The binder, an antibody Fv, covers a largely hydrophobic surface on an alpha-L-fucosidase C-terminal domain-containing protein from Bacteroidales. Helices, strands and loops all contribute to this patch.

Target sequence: MPEYEQYPLLQLGEWLVTNGEAIYETRPWSVQQEGDAYFTAKGDYLYAIFLEWQGEEFRLKAIKPAEGSKITMLGVPGDLKWNWSESEGLTITYPRPKARPTSCSYAWSFKIKIK

Starting design: VH: EVQLVESGGGLIQPGGSLRLSCVVSGFTLGNDLMSWIRQAPGKGLEWVSVIVLKRLTNYADSVKGRFTISRDSSQNTLYLQMNSLRAEDTAVYYCARGPKYFDAWGQGTLVTVSS VL: DIQMTQSPSPLSASVGDRVTITCQASQDIGSNLNWYQQKPGKAPKLLIHDASSLEAGVPSRFSGSGSGTDFTFTISSLQPEDIATYYCQQFSGGKSTFGGGTKVEIK

Here is the predicted structure of the unmutated complex.
Amino acid sequence: MPEYEQYPLLQLGEWLVTNGEAIYETRPWSVQQEGDAYFTAKGDYLYAIFLEWQGEEFRLKAIKPAEGSKITMLGVPGDLKWNWSESEGLTITYPRPKARPTSCSYAWSFKIKIK
Amino acid sequence: EVQLVESGGGLIQPGGSLRLSCVVSGFTLGNDLMSWIRQAPGKGLEWVSVIVLKRLTNYADSVKGRFTISRDSSQNTLYLQMNSLRAEDTAVYYCARGPKYFDAWGQGTLVTVSS
Amino acid sequence: DIQMTQSPSPLSASVGDRVTITCQASQDIGSNLNWYQQKPGKAPKLLIHDASSLEAGVPSRFSGSGSGTDFTFTISSLQPEDIATYYCQQFSGGKSTFGGGTKVEIK
């Protein structure tokens, strides 16, 4: 099946139950996209929405989280480990024992405090 | 100022195809949710489709499988590809901003499906 | 899918009258109910979002209230320029649904 035909089988409504926070009442951030990630902003938070699953590491050069802050994935309990450096940018680690989130089947939203 | 301008309507026979365009200005197509809404002559409003980002889409059951919503960010344009048209698809088609509430609308373009 | 039942339709009233339009959802939709005005030959115009929030530039004679399944739209004193069809609309589950519309006429 051609890749583009697979996308119409995913239901936006199901995704919005879990991920609507990253869309509703947000503004585009000054950087709108990096690779497979799209950015929205609301208050002190930035949402990074990946359209392709990256495995155990998600990399974002444009983003510097607030010091000591927590990063979460919408619909997944618990804080995620992350590192930032000027040379490598942000790396978010998704733990190997967890399967890919079942509540989010084709796009994945990180919530990142930036202020 | 936000403006939405639809085009591509016309007279077509049942079973035919048309592609509608909606050129936007006053904002850049990015993270905004964009919809198509139609109104048959003398009838009420009917939501048709929504797109978020590049490929997060949904459709009314009456058009699912026949219509495809898409966008081209480089031309700041939203599209509706309509295939296998039926007499019941006859309507003025509006593009509009937002899935929750529609705060900006185009002027509409008439599609007439008649044998 | 959520059905929206709108009443009355149509409605005739005199200038200066208080006009009330109701919209009933088939399921609880919280406050996620919006109201639009459409004049003949024109695109709809958003008047009220989230049940009661008046859109900027909309006259204060327009108001909305309600939550859950029952919603009310009110024009406190009908003006000649208010002749239009009014629609309610909700969004849930990635789909929107409009009510059937209420045509308001001056008698």
């Amino acid at each position: 099946m051609p890749e583009y035909e697979q996308y119409p089988l995913l239901q936006l409504g199901e995704w919005l139950v879990t991920n609507g926070e990253a869309i509703y009442e947000t503004r585009p951030w000054s950087v709108q996209q990096e690779g497979d990630a799209y950015f929205t902003a609301k208050g002190d938070y930035l949402y990074a929405i990946f359209l392709e699953w990256q495995g155990e590491e998600f990399r974002l050069k444009a983003i510097k989280p607030a010091e000591g802050s927590k990063i979460t994935m919408l619909g997944v309990p618990g804080d995620l480990k992350w590192n930032w450096s000027e040379s490598e940018g942000l790396t978010i680690t998704y733990p190997r024992p967890k399967a890919r989130p079942t509540s989010c089947s084709y796009a994945w939203s990180f919530k990142i405090k930036i202020k | 100022e936000v403006q939405l301008v639809e085009s591509g309507g016309g007279l077509i026979q049942p079973g035919g195809s048309l592609r509608l365009s909606c050129v936007v200005s006053g904002f850049t197509l990015g993270n905004d949710l964009m919809s198509w809404i139609r109104q048959a002559p003398g009838k009420g409003l009917e939501w048709v489709s929504v797109i978020v980002l590049k490929r997060l889409t949904n459709y009314a059951d009456s058009v699912k499988g026949r219509f495809t919503i898409s966008r081209d960010s480089s031309q700041n344009t939203l599209y509706l590809q309509m295939n296998s048209l039926r007499a019941e698809d006859t309507a003025v088609y509006y593009c509009a901003r937002g899935p929750k509430y529609f705060d900006a609308w185009g002027q509409g373009t008439l599609v007439t499906v008649s044998s | 899918d959520i059905q929206m039942t709108q009443s009355p339709s149509p409605l005739s009233a005199s200038v200066g009258d208080r006009v009330t339009i109701t919209c009933q959802a088939s399921q609880d939709i919280g406050s996620n109910l919006n109201w639009y005005q459409q004049k003949p030959g024109k695109a709809p115009k958003l008047l009220i979002h989230d049940a009661s929030s008046l859109e900027a530039g909309v006259p204060s004679r327009f108001s909305g209230s309600g939550s859950g399944t029952d919603f009310t739209f009110t024009i406190s004193s009908l003006q000649p320029e208010d002749i239009a069809t009014y629609y309610c609309q909700q969004f849930s589950g990635g789909k929107s649904t409009f009510g059937g519309g209420t045509k308001v006429e001056i008698k």

Every structure and outcome here comes from computational prediction, not experiment. Numbering runs sequentially along each chain, without an antibody numbering scheme. Each mutant is built on and compared with the working design, the best so far.

## Mutant 1

Heavy-chain p.Leu53Asp and p.Asn58Phe come with light-chain p.Phe91Leu. Leu53 lies against target Tyr38, Ile49 and Leu51, Asn58 against target Leu12, and Phe91 against target Leu16. The mutant ranks far lower, with no reliable binding mode. Burying a carboxylate among hydrophobic side chains is a plausible cost.

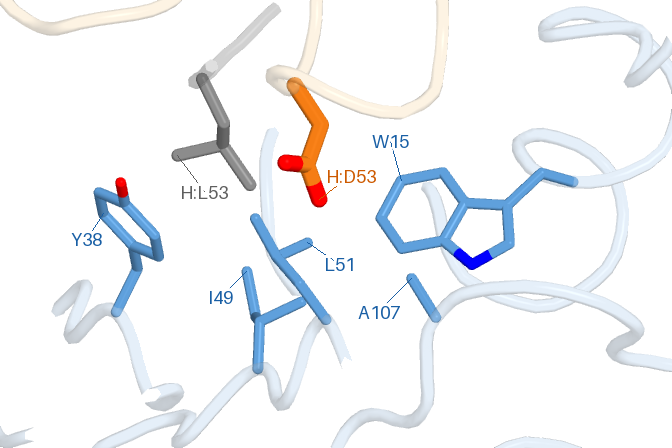
Heavy-chain p.Leu53Asp on the earlier pose near target Tyr38, Ile49 and Leu51, with the old side chain gray, the new orange and the target blue. These views use one predicted model apiece and draw its polar contacts as dashes; the text counts only contacts that most of the models share.

## Mutant 2

The heavy chain takes p.Leu33Tyr, p.Thr57Ile, p.Pro99Ile and p.Lys100Ile. Leu33 contacts target Ile23 and Lys100 target Tyr24, while Thr57 and Pro99 graze target Leu12 and Tyr24, respectively. Together they rank far lower, and the placement is uncertain. Added bulk may crowd the Ile23–Tyr24 region.

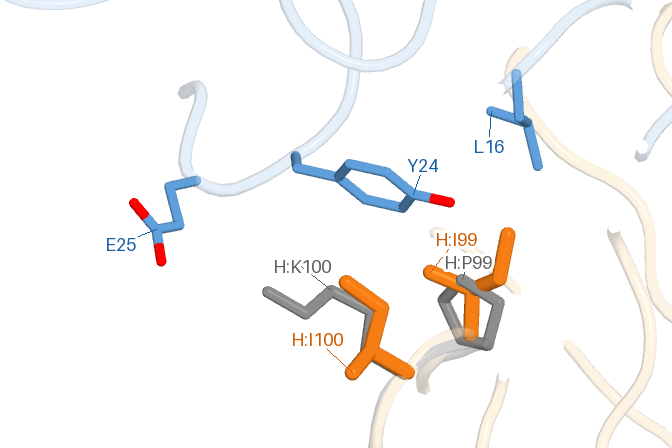
Heavy-chain p.Lys100Ile and p.Pro99Ile, overlaid on the earlier pose near target Tyr24 and Glu25.

## Mutant 3

Heavy-chain p.Asn31Leu and p.Thr57Trp join light-chain p.Phe91Val. Asn31 hydrogen-bonds to the backbone of target Phe39 and touches Thr40, Thr57 skims target Leu12, and Phe91 meets target Leu16. This combination ranks lower.

Leu31 trades the hydrogen bond for packing against target Ile23, Tyr38, Thr40 and Ile49, while heavy-chain Leu33 loses Ile23 and Leu53 loses Ile49. Trp57 still only skims Leu12, and Val91 makes no steady contact. Leu31 may simply displace its neighbors.

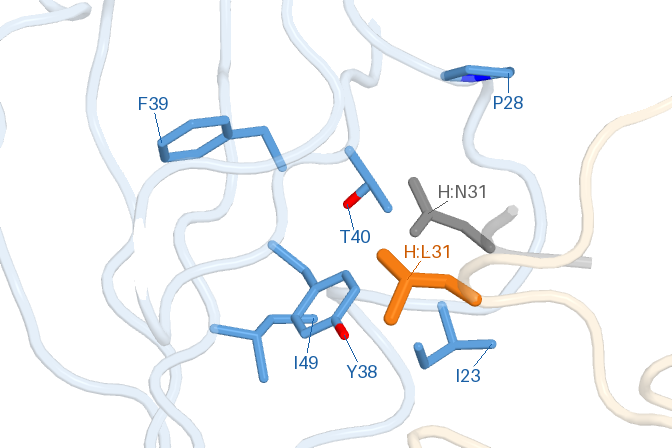
Heavy-chain p.Asn31Leu among target Ile23, Tyr38, Thr40 and Ile49.

## Mutant 4

Heavy-chain p.Asn31His and p.Leu56Ile accompany light-chain p.Phe91Met. They replace the hydrogen-bond partner of target Phe39, the leucine against target Trp15 and Tyr106, and the ring on target Leu16. A far lower rank follows, without a dependable pose. These fairly conservative swaps suggest that shape matters alongside chemistry.

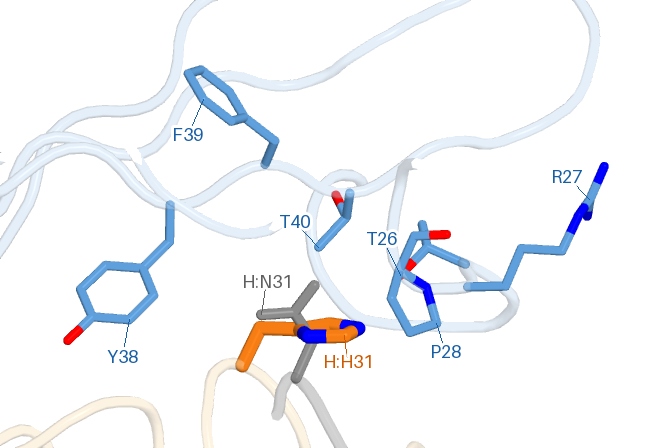
Heavy-chain p.Asn31His near target Phe39 and Thr40.

## Mutant 5

Here heavy-chain p.Leu56Tyr and p.Pro99Leu combine with light-chain p.Phe91His. Leu56 rests on target Trp15 and Tyr106, Pro99 brushes target Tyr24, and Phe91 covers target Leu16. The result ranks far lower and has no trustworthy placement. Tyrosine may fit poorly between the aromatics, and histidine is a more polar partner for Leu16.

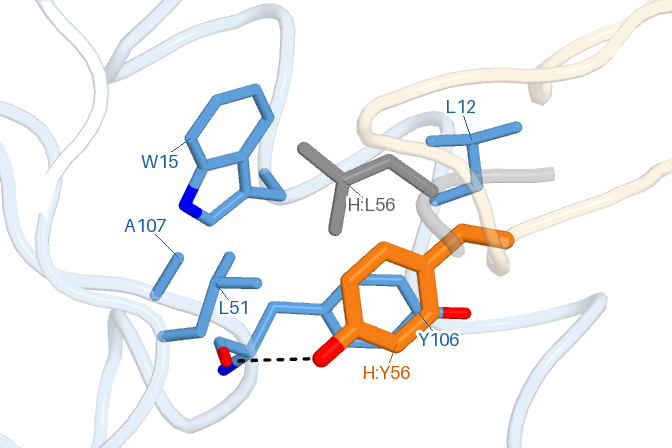
Heavy-chain p.Leu56Tyr beside target Trp15 and Tyr106.

## Mutant 6

The heavy-chain mutations are p.Asn31Glu, p.Leu53Asn, p.Arg55Tyr and p.Leu56Thr. Arg55 forms a salt bridge with target Glu52 and hydrogen-bonds to the backbones of Leu51 and Tyr106. Asn31 bonds to target Phe39, and the leucines cover the target's Tyr38 and Trp15 patches. The set ranks far lower, with no convincing pose. Removing both the positive charge and the hydrophobic cover probably strips CDR-H2 of its grip.

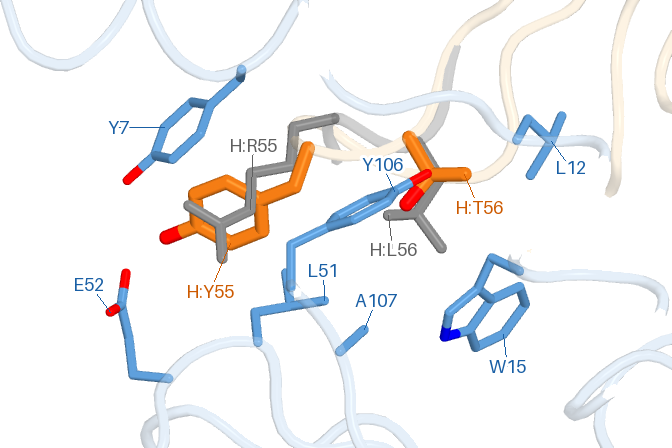
Heavy-chain p.Arg55Tyr and p.Leu56Thr, overlaid on the earlier pose near target Trp15, Glu52 and Tyr106.

## Mutant 7

Heavy-chain p.Leu33Phe, p.Leu56Lys and p.Asn58Lys come with light-chain p.Phe91Leu. In order, the old residues touch target Ile23, Trp15 and Tyr106, Leu12, and Leu16. It ranks far lower, and the complex is poorly defined. The lysines may bring charge to a surface better suited to nonpolar partners.

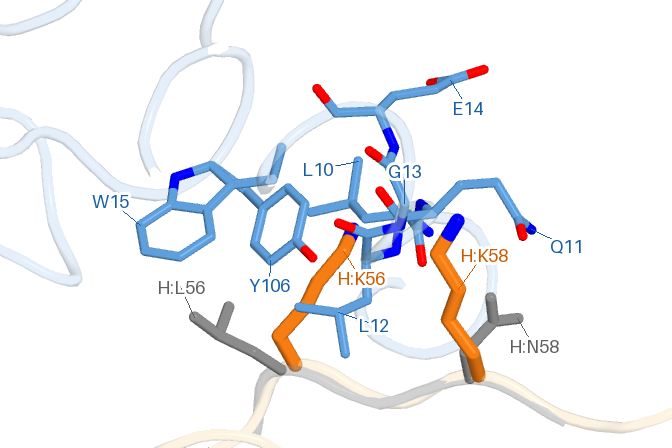
Heavy-chain p.Leu56Lys and p.Asn58Lys, overlaid on the earlier pose near target Leu12, Trp15 and Tyr106.

## Mutant 8

Heavy-chain p.Asn31Leu and p.Arg55Tyr are paired with light-chain p.Gly94Asp. Asn31 bonds to target Phe39, Arg55 pairs with target Glu52, and Gly94 grazes target Gly13. The mutant ranks lower. Its pose is unreliable, but neither heavy-chain replacement can reproduce the original polar interactions, which may explain the drop.

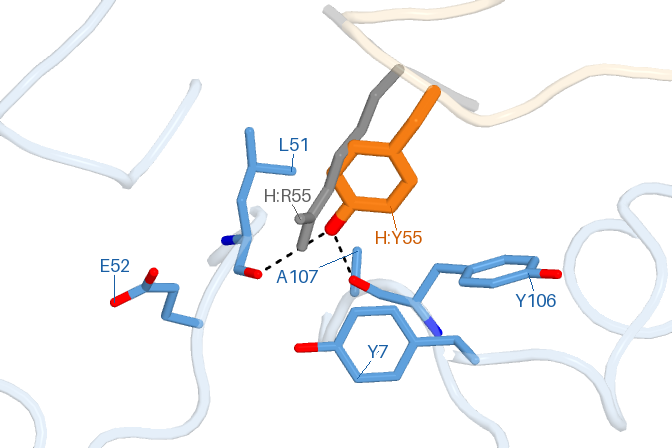
Heavy-chain p.Arg55Tyr near target Leu51, Glu52 and Tyr106.

## Mutant 9

Heavy-chain p.Leu56Met, p.Pro99Gly and p.Asp103Glu join light-chain p.Ser96Tyr. Leu56 sits against target Trp15 and Tyr106, Pro99 brushes target Tyr24, and Asp103 and Ser96 have no steady target contact. This mutant ranks higher and becomes the working design.

Met56 and Gly99 keep their predecessors' contacts, while Glu103 and Tyr96 make no steady ones. Heavy-chain Asn31 gains packing against target Tyr38 and a hydrogen bond to the Gln32 backbone. Greater flexibility may let the loops settle, but no mutation can be credited alone.

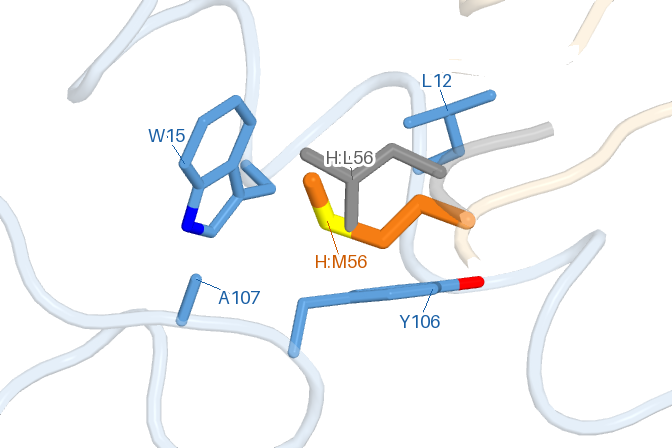
Heavy-chain p.Leu56Met against target Trp15 and Tyr106.

## Mutant 10

Heavy-chain p.Leu53Ser and p.Tyr101Gly accompany light-chain p.Gly94Tyr. Leu53 covers target Tyr38 and Ile49, Tyr101 skims target Glu25, and Gly94 lightly touches target Gly13 and Leu16. The rank is far lower, with no settled pose. Serine likely leaves the strand patch uncovered, and tyrosine may crowd the helix.

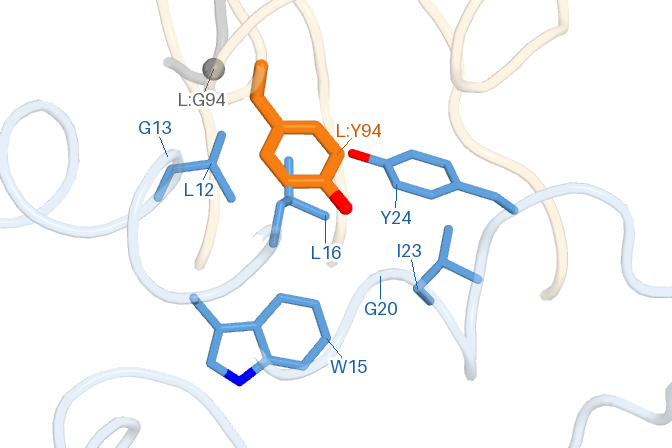
Light-chain p.Gly94Tyr, overlaid on the earlier pose near target Gly13 and Leu16.

## Mutant 11

Heavy-chain p.Leu33Gln and p.Arg55Val come with light-chain p.Gly94Leu. Leu33 contacts target Ile23, Arg55 engages target Leu51, Glu52 and Tyr106, and Gly94 borders target Gly13 and Leu16. This one ranks far lower and cannot be placed reliably. Valine forfeits the salt bridge, and glutamine probably suits Ile23 poorly.

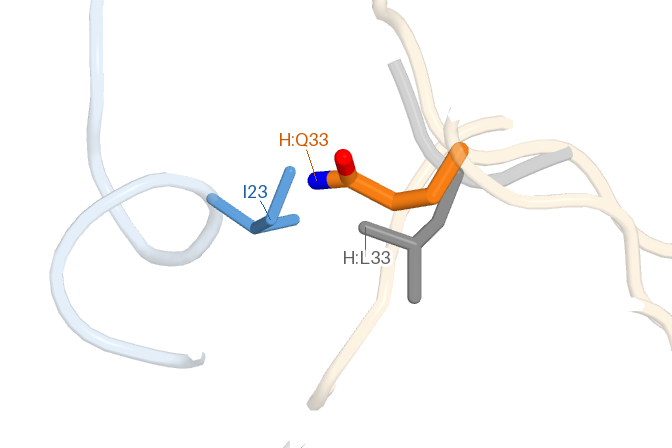
Heavy-chain p.Leu33Gln, overlaid on the earlier pose beside target Ile23.

## Mutant 12

Heavy-chain p.Leu33Val, p.Tyr59Met and p.Gly99Tyr combine with light-chain p.Gly94Leu. Leu33 meets target Ile23; the others graze target Leu9, Tyr24, and Gly13 and Leu16, respectively. These changes rank far lower and leave the pose uncertain. Valine may fall short, while the glycine sites may lack room.

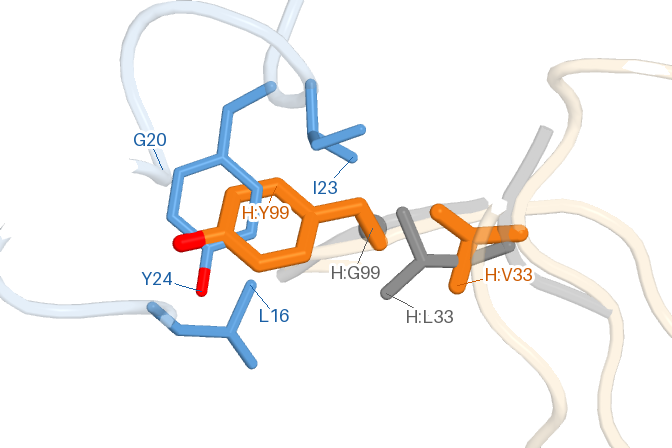
Heavy-chain p.Gly99Tyr and p.Leu33Val, overlaid on the earlier pose near target Ile23 and Tyr24.

## Mutant 13

Heavy-chain p.Val52Asn, p.Met56Leu and p.Gly99Phe join light-chain p.Gly94Trp. Val52 lies against target Leu12 and Ile23, Met56 against target Trp15 and Tyr106, and the glycines border target Tyr24 and the Gly13 helix. The design ranks far lower, lacking a credible pose. Leu56 already fits the starting design, so the polar Asn52 and the bulky rings are likelier causes.

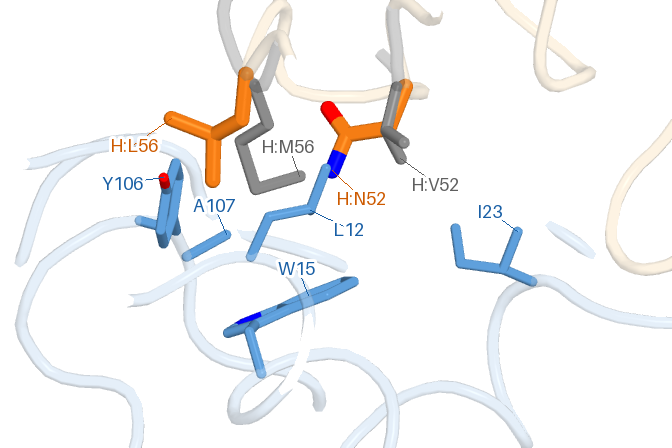
Heavy-chain p.Met56Leu and p.Val52Asn, overlaid on the earlier pose near target Leu12, Trp15 and Ile23.

## Mutant 14

Heavy-chain p.Gly99Leu accompanies light-chain p.Asp50Asn and p.Gly93Ala. Gly99 brushes target Tyr24, Asp50 sits near the like-charged target Glu25, and Gly93 skims target Gly13. The trio ranks far lower, with an unresolved binding mode. Any relief of charge repulsion seems outweighed, perhaps by enlarging the glycines.

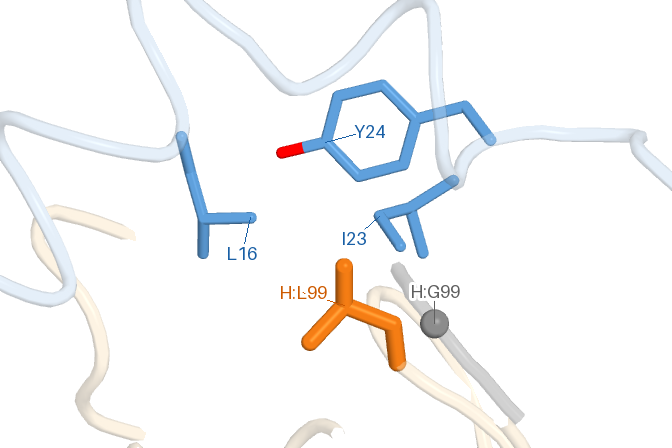
Heavy-chain p.Gly99Leu near target Leu16, Ile23 and Tyr24.

## Mutant 15

Heavy-chain p.Thr28Tyr, p.Leu53Phe and p.Met56Leu come with light-chain p.Gly94Thr. Thr28 touches target Gln32, Leu53 target Tyr38 and Ile49, and Met56 target Trp15 and Tyr106. Gly94 grazes target Gly13 and Leu16. The mutant ranks lower.

Tyr28 adds a hydrogen bond to target Gln33, Phe53 adds target Ile23 and Leu51, and Leu56 adds target Leu12 and Ala107. Thr94 skims only Gly13, and heavy-chain Asn31 loses target Gln32 and Tyr38. The contacts do not clearly explain the decline.

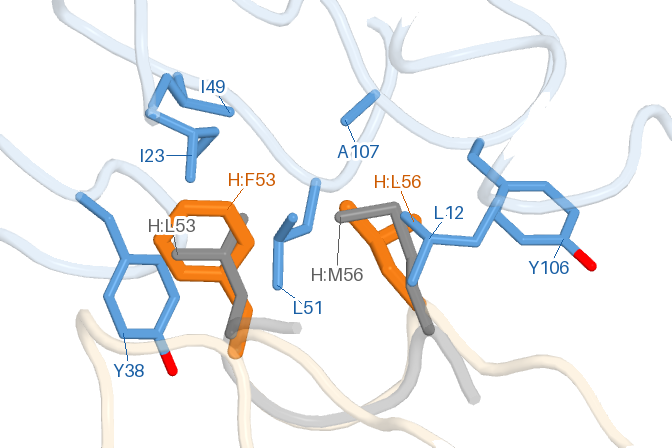
Heavy-chain p.Leu53Phe and p.Met56Leu near target Leu12, Tyr38, Ile49 and Tyr106.

## Mutant 16

The heavy chain takes p.Phe27Leu, p.Leu33Met and p.Lys100Arg. Phe27 has no steady target contact, Leu33 touches target Ile23, and Lys100 rests on target Tyr24. Ranking higher, this becomes the working design.

Met33 spans target Leu16, Ile23 and Tyr24, and Arg100 keeps Tyr24 while forming a salt bridge with target Glu25. Leu27 makes no steady contact. Heavy-chain Lys54 gains a hydrogen bond to target Tyr38, although heavy-chain Asn31 loses target Gln32 and Tyr38 and light-chain Phe91 loses Tyr24. Methionine's flexible reach and the new charge pair plausibly share the gain.

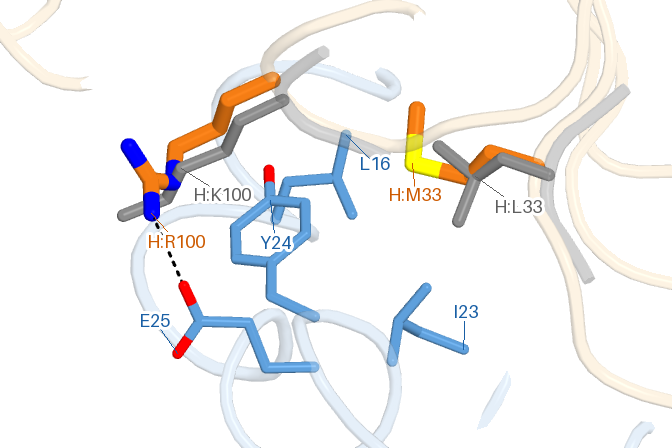
Heavy-chain p.Leu33Met and p.Lys100Arg with target Leu16, Ile23, Tyr24 and Glu25.

## Mutant 17

Heavy-chain p.Val50Ile and p.Arg55Ile join light-chain p.Phe91Ile and p.Gly93Leu. Val50 grazes target Leu12, Arg55 engages target Leu51 and Glu52, Phe91 covers target Leu16, and Gly93 skims target Gly13. The outcome is a far lower rank.

Ile55 only brushes target Leu51 and Tyr106, and Ile91 shifts to target Tyr24. Ile50 and Leu93 remain marginal. Heavy-chain Met56 gains target Leu12, but Met33 loses Leu16. Losing Arg55's polar bonds and uncovering Leu16 are the likely costs.

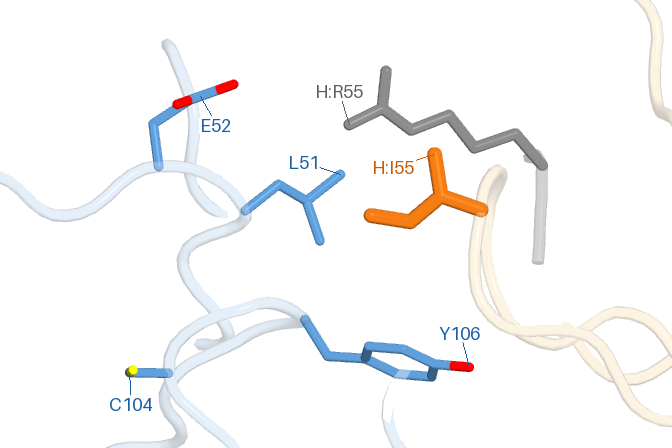
Heavy-chain p.Arg55Ile near target Leu51, Glu52 and Tyr106.

## The resulting design

Mutant 16 is the best overall and ranks far higher than the start, with moderate confidence in its predicted interface. It carries heavy-chain p.Phe27Leu, p.Leu33Met, p.Leu56Met, p.Pro99Gly, p.Lys100Arg and p.Asp103Glu, plus light-chain p.Ser96Tyr.

Final sequence: VH: EVQLVESGGGLIQPGGSLRLSCVVSGLTLGNDMMSWIRQAPGKGLEWVSVIVLKRMTNYADSVKGRFTISRDSSQNTLYLQMNSLRAEDTAVYYCARGGRYFEAWGQGTLVTVSS VL: DIQMTQSPSPLSASVGDRVTITCQASQDIGSNLNWYQQKPGKAPKLLIHDASSLEAGVPSRFSGSGSGTDFTFTISSLQPEDIATYYCQQFSGGKYTFGGGTKVEIK

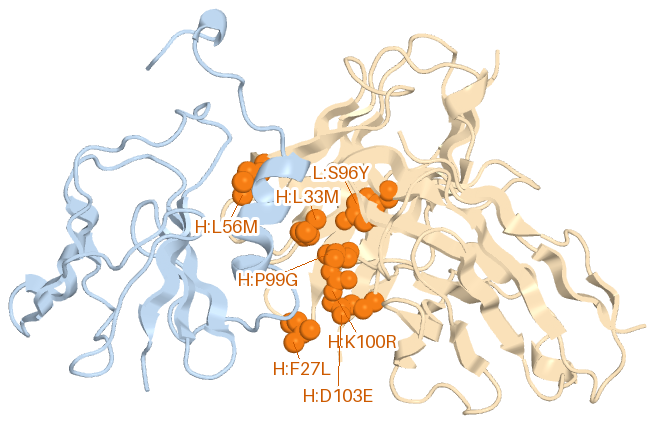
The final complex, with the target pale blue, the binder pale orange and side chains that differ from the start as orange spheres.

## What the target wants

The predictions favor a hydrophobic center bordered by positive charges. In the heavy chain, flexible Met33 covers target Leu16, Ile23 and Tyr24, and Met56 meets target Trp15, Tyr106 and Ala107. Aliphatic Val52 suits target Leu12 and Ile23, as Leu53 suits target Tyr38 and Ile49. Light-chain Phe91 supplies an aromatic ring for target Leu16.

At the edges, heavy-chain Arg55 and Arg100 pair with target Glu52 and Glu25. Heavy-chain Thr28, Lys54 and Tyr101 hydrogen-bond to target Gln32, Tyr38 and Glu25, respectively.

Since mutations are only tested in groups, single-position preferences remain inferences. The predictions argue against polar residues at heavy-chain 52, 53 and 56, replacing heavy-chain Arg55 or light-chain Phe91, and adding bulk at heavy-chain 99 or light-chain 93 and 94.